# Minibinder edits at the surface of a DUF2442 protein

The surface covered by the binder spans helices, strands and loops of a DUF2442 domain-containing protein from Euhalothece natronophila, and mixes charged, polar and hydrophobic side chains. All structures and binding effects described here, however plausible, are computed and have not been measured.

Target sequence: MVNNIKFISKENNKDTLLQKIEKARKNKKSQLERKAINAKYDPQNDQIIIQFVDGSEFRFNSQLGQGLQSATPEQLAEVEITPSGQGLHWESLDADLRIPDLLQGVYGNQKWMSELKRKKLI

Starting minibinder, 80 residues: MSLLDLVRARLTPRERRFFGIYERKLARFGFDFAEVLLHNGLDPDSPEGFFRRLFLRPADPSVPPPPDLVLAERRARRAR

Backbone model:
């Protein structure tokens, strides 16, 4: 906790409080969002599947994910959810993707996303 | 006892495996994992958060550019 007299301004305290309220609302909504419980690879459709506690699924074509392009089906099947519950990891590929980003249609870094758009794959 | 040893002692075996994965990944970019944790705050439950900033684009476009450049700049500042 910061014990700092710079927080004594009335206008600064009001703006800080409004920011804290908005952050708490976003954090509560994020805490209420879908929790990922399993991830797997579907070789028939070449898709990564994320399963959530509410029974919903999110699927994406494996070749959209940065780092997955040269993978065999056996390597893709290695997918696991990271300890935080927020990531996907492929051990033999040394690849990682972030689940909140995937749900927003983001499959890699900015350079990768620009390449996907240039190729009209998204 | 090093900082990394203290953190590892508080992790489950699965968390330790991922801790090692992220340490190795940061080392490939020339970063010492202990230094990164000390200067960015510790999140032993999610070391992938630091890795995410290196390699993954956030969903919010107002967030800073890809993390390899950001982390390199932060490392240079913290070394001062």
């Amino acid at each position: 906790m910061v014990n700092n007299i710079k927080f004594i301004s009335k206008e600064n305290n009001k703006d800080t409080l409004l920011q804290k309220i908005e952050k708490a609302r976003k954090n509560k909504k994020s805490q209420l969002e879908r929790k990922a419980i399993n991830a797997k690879y579907d070789p028939q459709n070449d898709q990564i599947i994320i399963q959530f506690v509410d029974g919903s699924e999110f699927r994406f074509n494996s070749q959209l994910g940065q780092g997955l392009q040269s993978a065999t089906p056996e390597q893709l099947a290695e997918v696991e959810i990271t300890p935080s519950g927020q990531g996907l990891h492929w051990e033999s590929l040394d690849a990682d993707l972030r689940i909140p980003d995937l749900l927003q249609g983001v499959y890699g870094n900015q350079k990768w996303m620009s390449e996907l758009k240039r190729k009209k794959l998204i | 006892m090093s900082l990394l040893d203290l953190v590892r002692a508080r992790l489950t075996p699965r968390e330790r495996r991922f801790f090692g994965i992220y340490e190795r990944k940061l080392a490939r970019f020339g970063f010492d994992f202990a230094e990164v944790l000390l200067h960015n705050g510790l999140d032993p439950d999610s070391p992938e958060g630091f890795f995410r900033r290196l390699f993954l684009r956030p969903a919010d476009p107002s967030v800073p550019p890809p993390p390899d450049l950001v982390l390199a700049e932060r490392r240079a500042r913290r070394a001062r």

The starting design has no reliably modelled position on the target. Edits always refer to the binder, and each variant is made from, and compared with, the best design so far.

## Binder helices 2 and 4

Introducing Y22D+E48F+P58A into the binder lowers its predicted affinity for the target. The edits exchange an aromatic ring for an acid in helix 2, do the reverse in helix 4, and remove a loop proline. Neither design docks reliably, so contacts cannot explain the loss, and the starting design is kept.

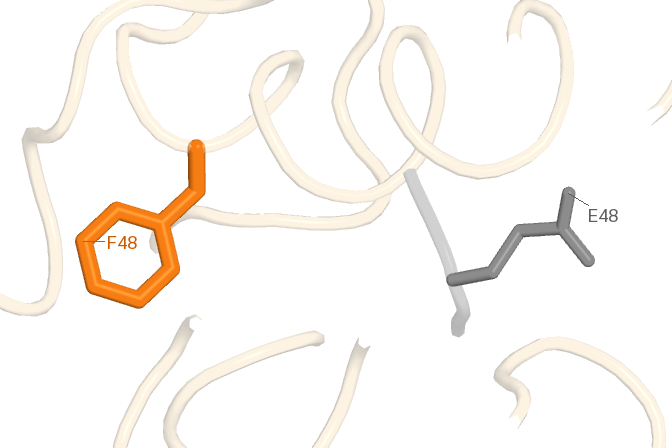
E48F, with no target residue near enough to draw; close-ups show old side chains in gray, new ones in orange and target residues in blue. Throughout, dashed lines are the polar contacts of just the one model drawn; the text follows the consensus of the predictions, so the two can differ.

The interface after I21R+R52L is predicted to be more stable. A defined binding mode appears, in which binder Arg21 lies against target His89 and forms salt bridges with Asp94 and Asp96, while binder Leu52 rests on target Asp96 and Arg98. A positive charge suits the acidic pair, and leucine may avoid repulsion from Arg98, although the two contributions cannot be separated. Both edits are carried forward.

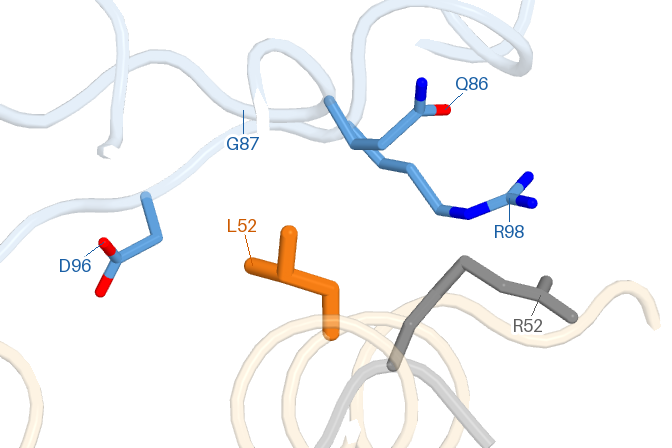
R52L with target Gln86, Gly87, Asp96 and Arg98.

The modelled interaction of the E15L+L42M+E48D variant loses a great deal of strength, and its placement becomes uncertain. Beforehand, binder Glu15 pairs with target Arg25, binder Leu42 touches target Lys20 and Ile21, and binder Glu48 hydrogen-bonds to target Thr82 and Ser84. Leucine cannot form the salt bridge, and the shorter aspartate may fall short of the hydroxyls. The edits are dropped.

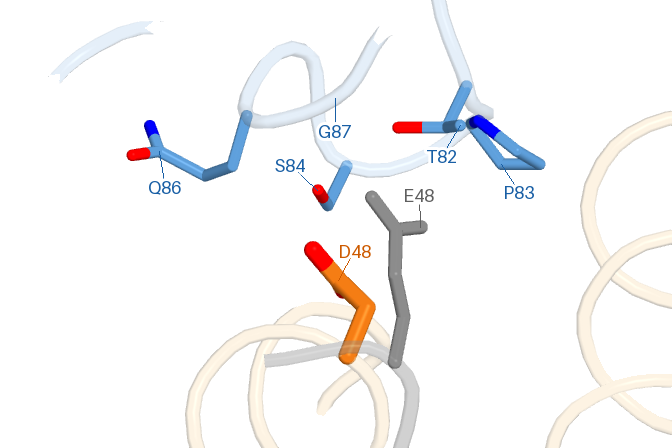
E48D with target Thr82, Pro83, Ser84, Gln86 and Gly87.

The L56S+R57N+A59P variant is predicted to bind far more avidly than the best design so far. Binder Leu56 lies against target Leu97, Arg98 and Gly108, whereas the smaller Ser56 touches Asp96. Binder Asn57 hydrogen-bonds to target Asp101, where arginine has no lasting contact. Binder Pro59 makes no persistent contact but may stiffen its loop, and binder Glu48 gains a hydrogen bond to the backbone of target Gln86. Smaller polar residues may let helix 4 seat better. All three edits are kept.

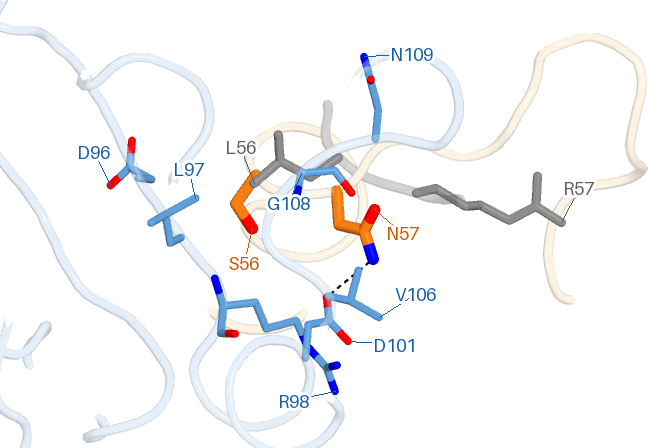
L56S+R57N with target Asp96, Leu97, Arg98, Asp101, Gly108 and their neighbors.

## The target's N-terminal helix and the stretch from Glu80 to Asp101

With L3F+L6I+F18V, the binder is expected to hold the target much more loosely. Before the edits, binder Leu3 only grazes the target, binder Leu6 meets target Lys14, Leu17 and Leu18, and binder Phe18 covers target Glu80, Pro83 and His89. The variant has no dependable placement. Valine probably cannot fill the ring's space, though the helix 1 edits may also contribute, and none is retained.

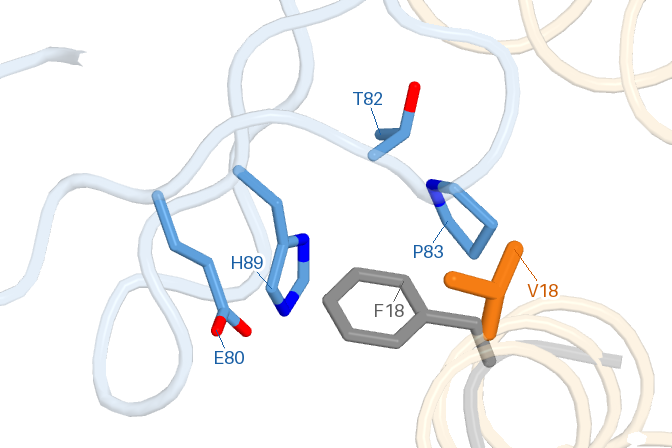
F18V with target Glu80, Thr82, Pro83 and His89.

For R10M+F18Y+E35Y, predicted binding worsens. Binder Met10 touches target Leu18, Ile21 and Glu22 but gives up arginine's salt bridge to Glu22. Binder Tyr18 stays against target Pro83 and His89 and hydrogen-bonds to Glu80, while binder Tyr35 finds no stable partner. Binder Arg17 also loses its salt bridge to target Glu91, and binder Glu48 its bond to target Gln86. These losses may outweigh the new contacts, and the variant is set aside.

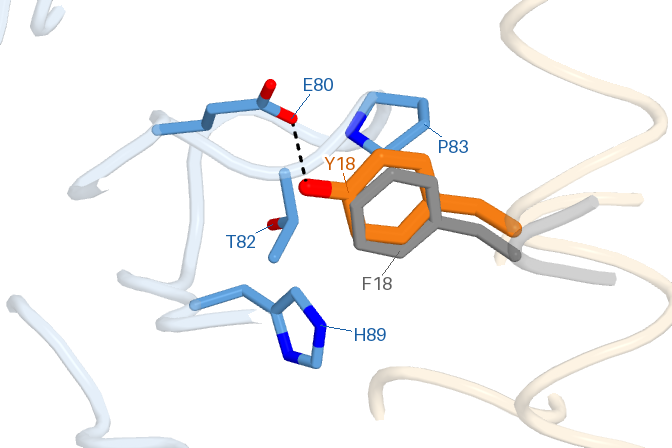
F18Y with target Glu80, Thr82, Pro83 and His89.

Introducing R21I+L52R+N57R sharply lowers predicted affinity. These reversions to the starting residues remove the charge that pairs with target Asp94 and Asp96, the leucine against target Gln86 and Arg98, and the asparagine bonded to target Asp101. Docking becomes unreliable again, suggesting that binder Ser56 and Pro59 cannot sustain it without them. The reversions are discarded.

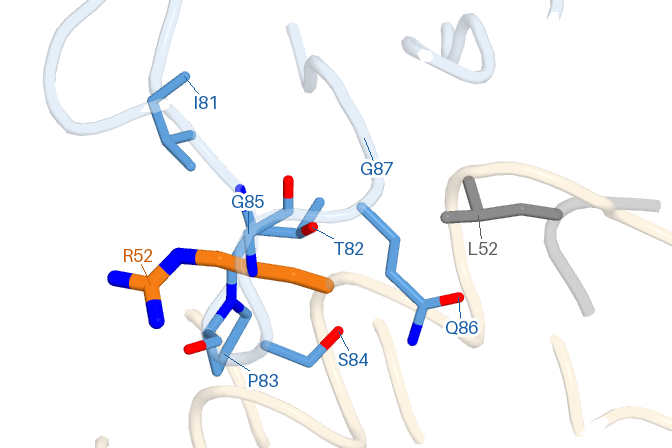
L52R with target residues Ile81 through Gly87.

The interface after S2N+F18L+L42E is predicted to be far less stable, and no clear binding mode remains. Binder Ser2 has little contact to lose. However, leucine replaces the flat ring against target Pro83 and His89, and glutamate puts a charge where binder Leu42 meets target Ile21 and Lys20. Either change could spoil nonpolar contact, and the edits are not kept.

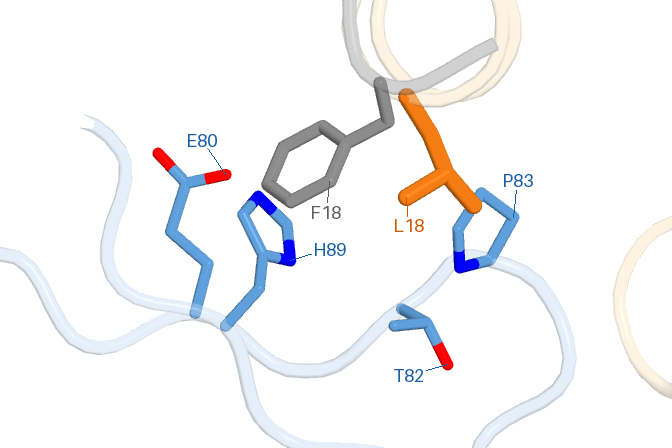
F18L with target Glu80, Thr82, Pro83 and His89.

The interaction made by the S56D+R78E variant is computed to be much weaker, with no trustworthy placement. Binder Ser56 sits against target Asp96, so an aspartate there would probably be repelled. Binder Arg78 has no regular target contact, but reversing its charge also makes the binder more negative toward an acidic patch. Neither edit goes forward.

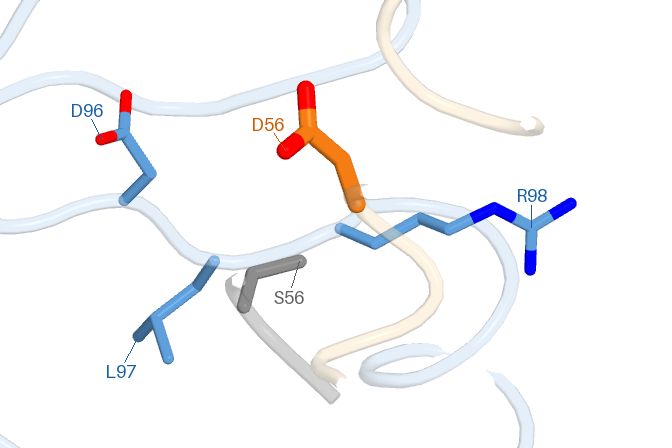
S56D with target Asp96, Leu97 and Arg98.

## Binder loops and the edges of the interface

The L11V+L42P+P58F variant is expected to bind less avidly than the best design so far. Binder position 11 brushes target Arg25 with either side chain. Binder Pro42 touches target Lys20, Lys23 and Ala24 but lacks leucine's contact with Ile21, and binder Phe58 loses proline's contact with target Asn109. The binder shifts, and helix 1 trades some contacts for others. Moving prolines may reshape both loops, and the variant is left behind.

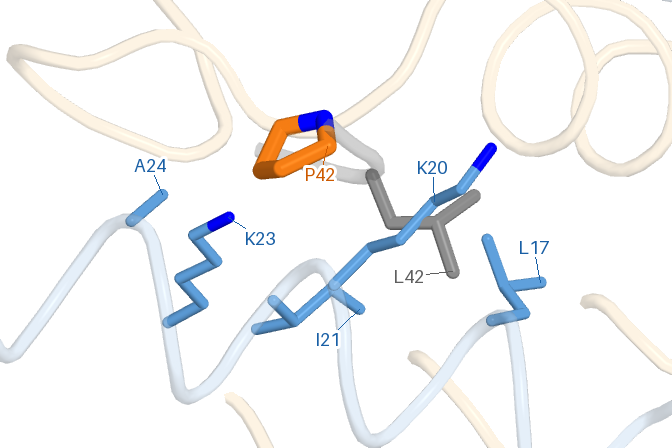
L42P with target Leu17, Lys20, Ile21, Lys23 and Ala24.

With P47Y+F55R+R78A, the binder is predicted to hold the target more tightly. Binder positions 47 and 78 have no consistent target contact before or after, and binder Arg55 only skims target Asn109, so direct contacts do not explain the gain. Elsewhere, binder Arg14 and Glu48 gain contact with target Pro83, and the backbone of binder Asp45 bonds to target Gln86, while some contacts with the target's N-terminal helix lapse. The effect may be an indirect settling of helix 4. All three edits are carried forward.

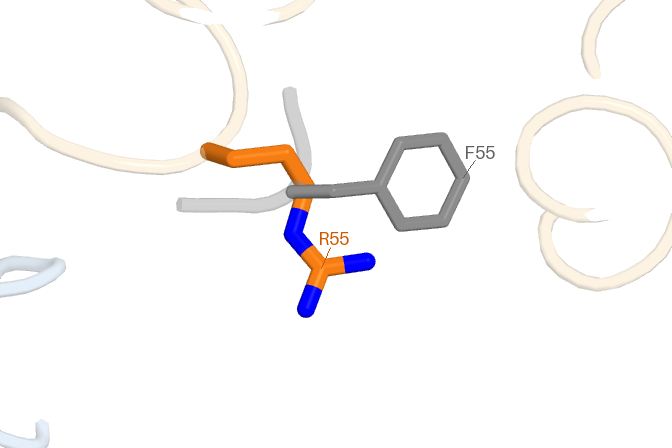
F55R, with no target residue near enough to draw.

## The target's Pro83 loop and adjoining strands

For E15K+F18M, predicted binding worsens greatly. Binder Lys15 touches target Pro83 as glutamate does. Binder Met18 keeps target Pro83 and His89 but loses phenylalanine's contacts with Glu80 and Thr82. A flexible chain may cover this surface less well than a ring, though the charge reversal could also matter. Both edits are dropped.

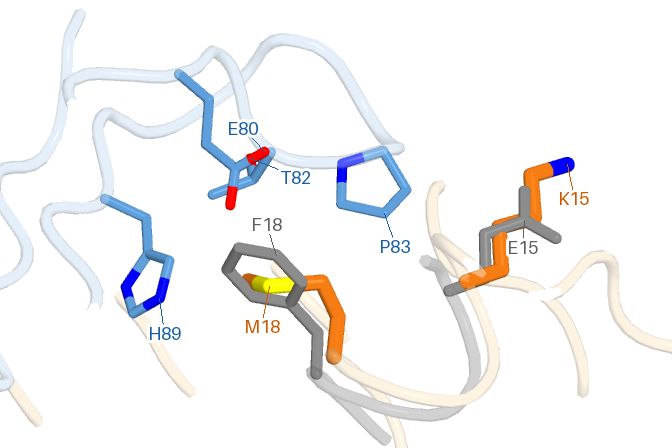
E15K+F18M with target Glu80, Thr82, Pro83 and His89.

Introducing R21I+E48A+L52R lowers predicted affinity by a wide margin. Binder Ile21 still touches target His89 but cannot pair with Asp94 or Asp96, and binder Ala48 cannot make glutamate's hydrogen bonds to target Thr82 and Ser84. Binder Arg52 contacts target Gln66 instead of Gln86, Gly87 and Arg98. The binder moves, losing salt bridges to target Glu80 and Glu91, which suggests that these polar anchors depend on one another. The variant is not retained.

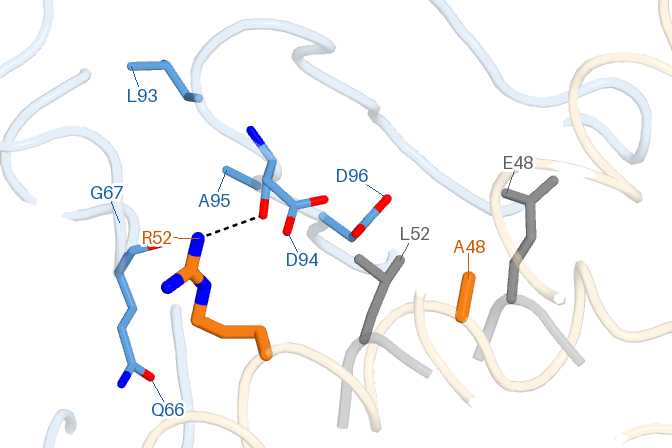
E48A+L52R with target Gln66, Gly67 and Leu93 through Asp96.

The interface after E35L+F50H is expected to be much less stable. Neither position holds a lasting target contact in either design, so the cause is unclear. Binder Ser56, which hydrogen-bonds to target Asp101 in the best design so far, loses that bond. Replacing binder Phe50 with a more polar ring might disturb the binder's own fold. The edits are set aside.

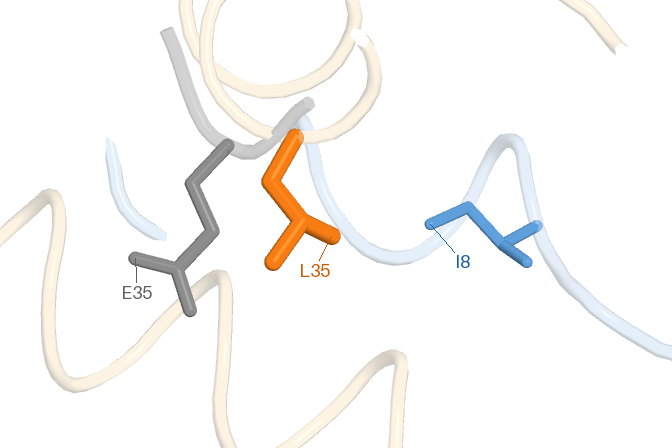
E35L with target Ile8.

The modelled interaction of the D43E+E48M+S56G variant loses considerable strength. Binder Glu43 touches target Arg25 and Lys28 in place of Ala24. Binder Met48 lies against target Thr82, Gly87 and Asp96 without glutamate's hydrogen bonds, and binder Gly56 lacks the hydroxyl that bonds to target Asp101. The binder shifts, and its Arg21 leaves target Asp94 and Asp96 for Glu91. The missing hydrogen bonds probably help set the binder's position, and the edits are discarded.

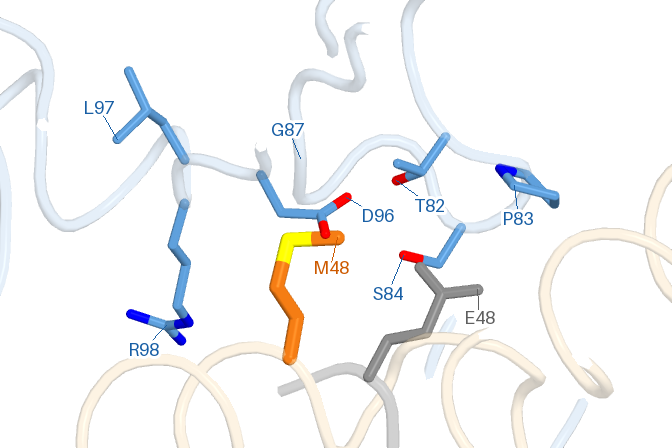
E48M with target Thr82, Pro83, Ser84, Gly87, Asp96 and Arg98.

The R14M+F51K variant is predicted to bind far less avidly and no longer docks convincingly. Binder Arg14 forms a salt bridge with target Glu80 and a hydrogen bond to the Ile81 backbone, neither of which methionine can replace. Binder Phe51 rests on target Asp96; lysine might complement that charge but gives up the ring's broad surface. Neither edit is kept.

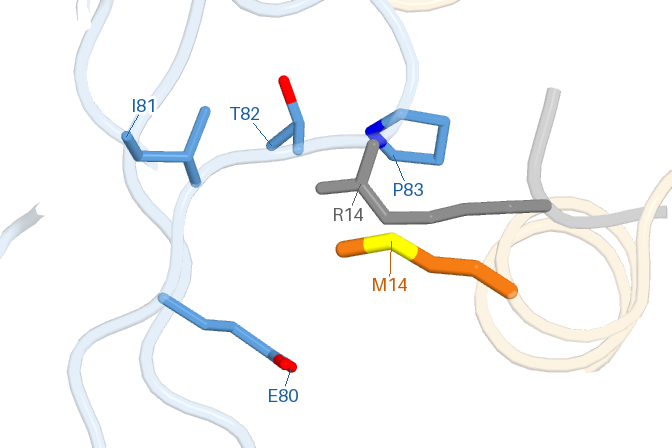
R14M with target Glu80, Ile81, Thr82 and Pro83.

With F18L+Y22K, the binder is expected to hold the target much more loosely, and its placement is again uncertain. Binder Phe18 spans target Glu80, Thr82, Pro83 and His89, whereas binder Tyr22 only grazes Thr82. The lost phenylalanine is the likelier cause, although tyrosine may support helix 2. The edits are dropped.

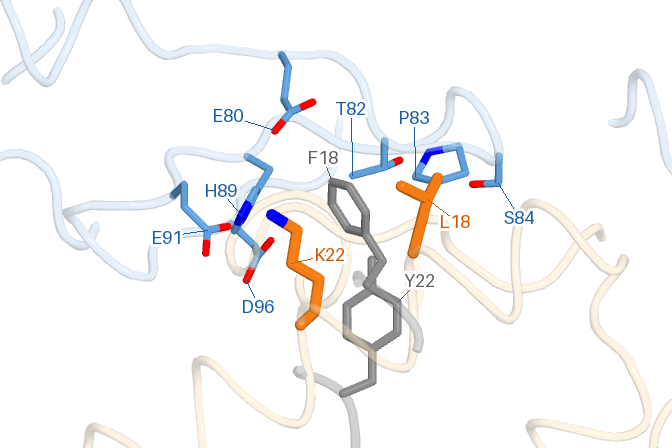
F18L+Y22K with target Glu80, Thr82, Pro83, His89 and nearby residues.

## The complete interface

The best design overall carries I21R+P47Y+R52L+F55R+L56S+R57N+A59P+R78A. It is predicted to bind far better than the starting design, with a confidently modelled interface.

Final sequence: MSLLDLVRARLTPRERRFFGRYERKLARFGFDFAEVLLHNGLDPDSYEGFFLRLRSNPPDPSVPPPPDLVLAERRARAAR

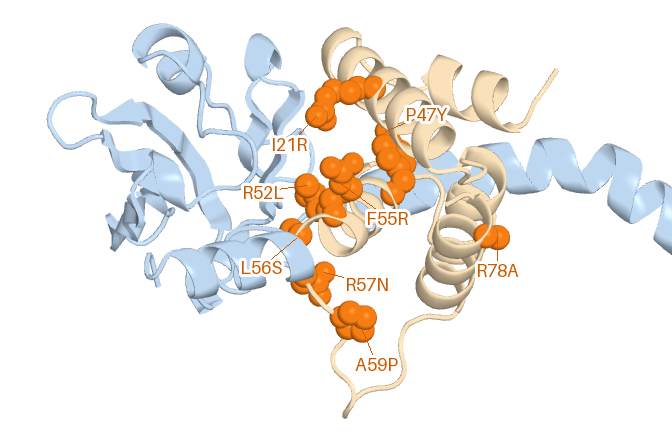
The final complex, with the target in pale blue, the binder in pale orange and side chains that differ from the start as orange spheres.

The predictions favor a positively charged face on binder helix 2. Its Arg14 and Arg17 pair with target Glu80, Arg17 also with Glu91, Arg21 with Asp94 and Asp96, and Lys25 with Asp94. Among these charges, binder Phe18 covers target Pro83 and His89. Every variant replacing it fares worse, although always in company with other edits.

On binder helix 4, the predictions favor Glu48 for hydrogen bonds to target Thr82 and Ser84, nonpolar Phe51 and Leu52 against target Asp96 and Arg98, and a small, uncharged Ser56 bonded to target Asp101. Binder Leu3, Val7 and Leu42 add hydrophobic contact with target Leu17 and Ile21.

Since no edit is tested alone, the cautions are inferences. The predictions argue against removing the binder's charge at 14 or 21, losing the ring at 18, shortening or neutralizing Glu48, restoring arginine at 52, or placing an acid at 56. Binder positions that make no target contact, such as 35 and 50, should not be assumed free to change.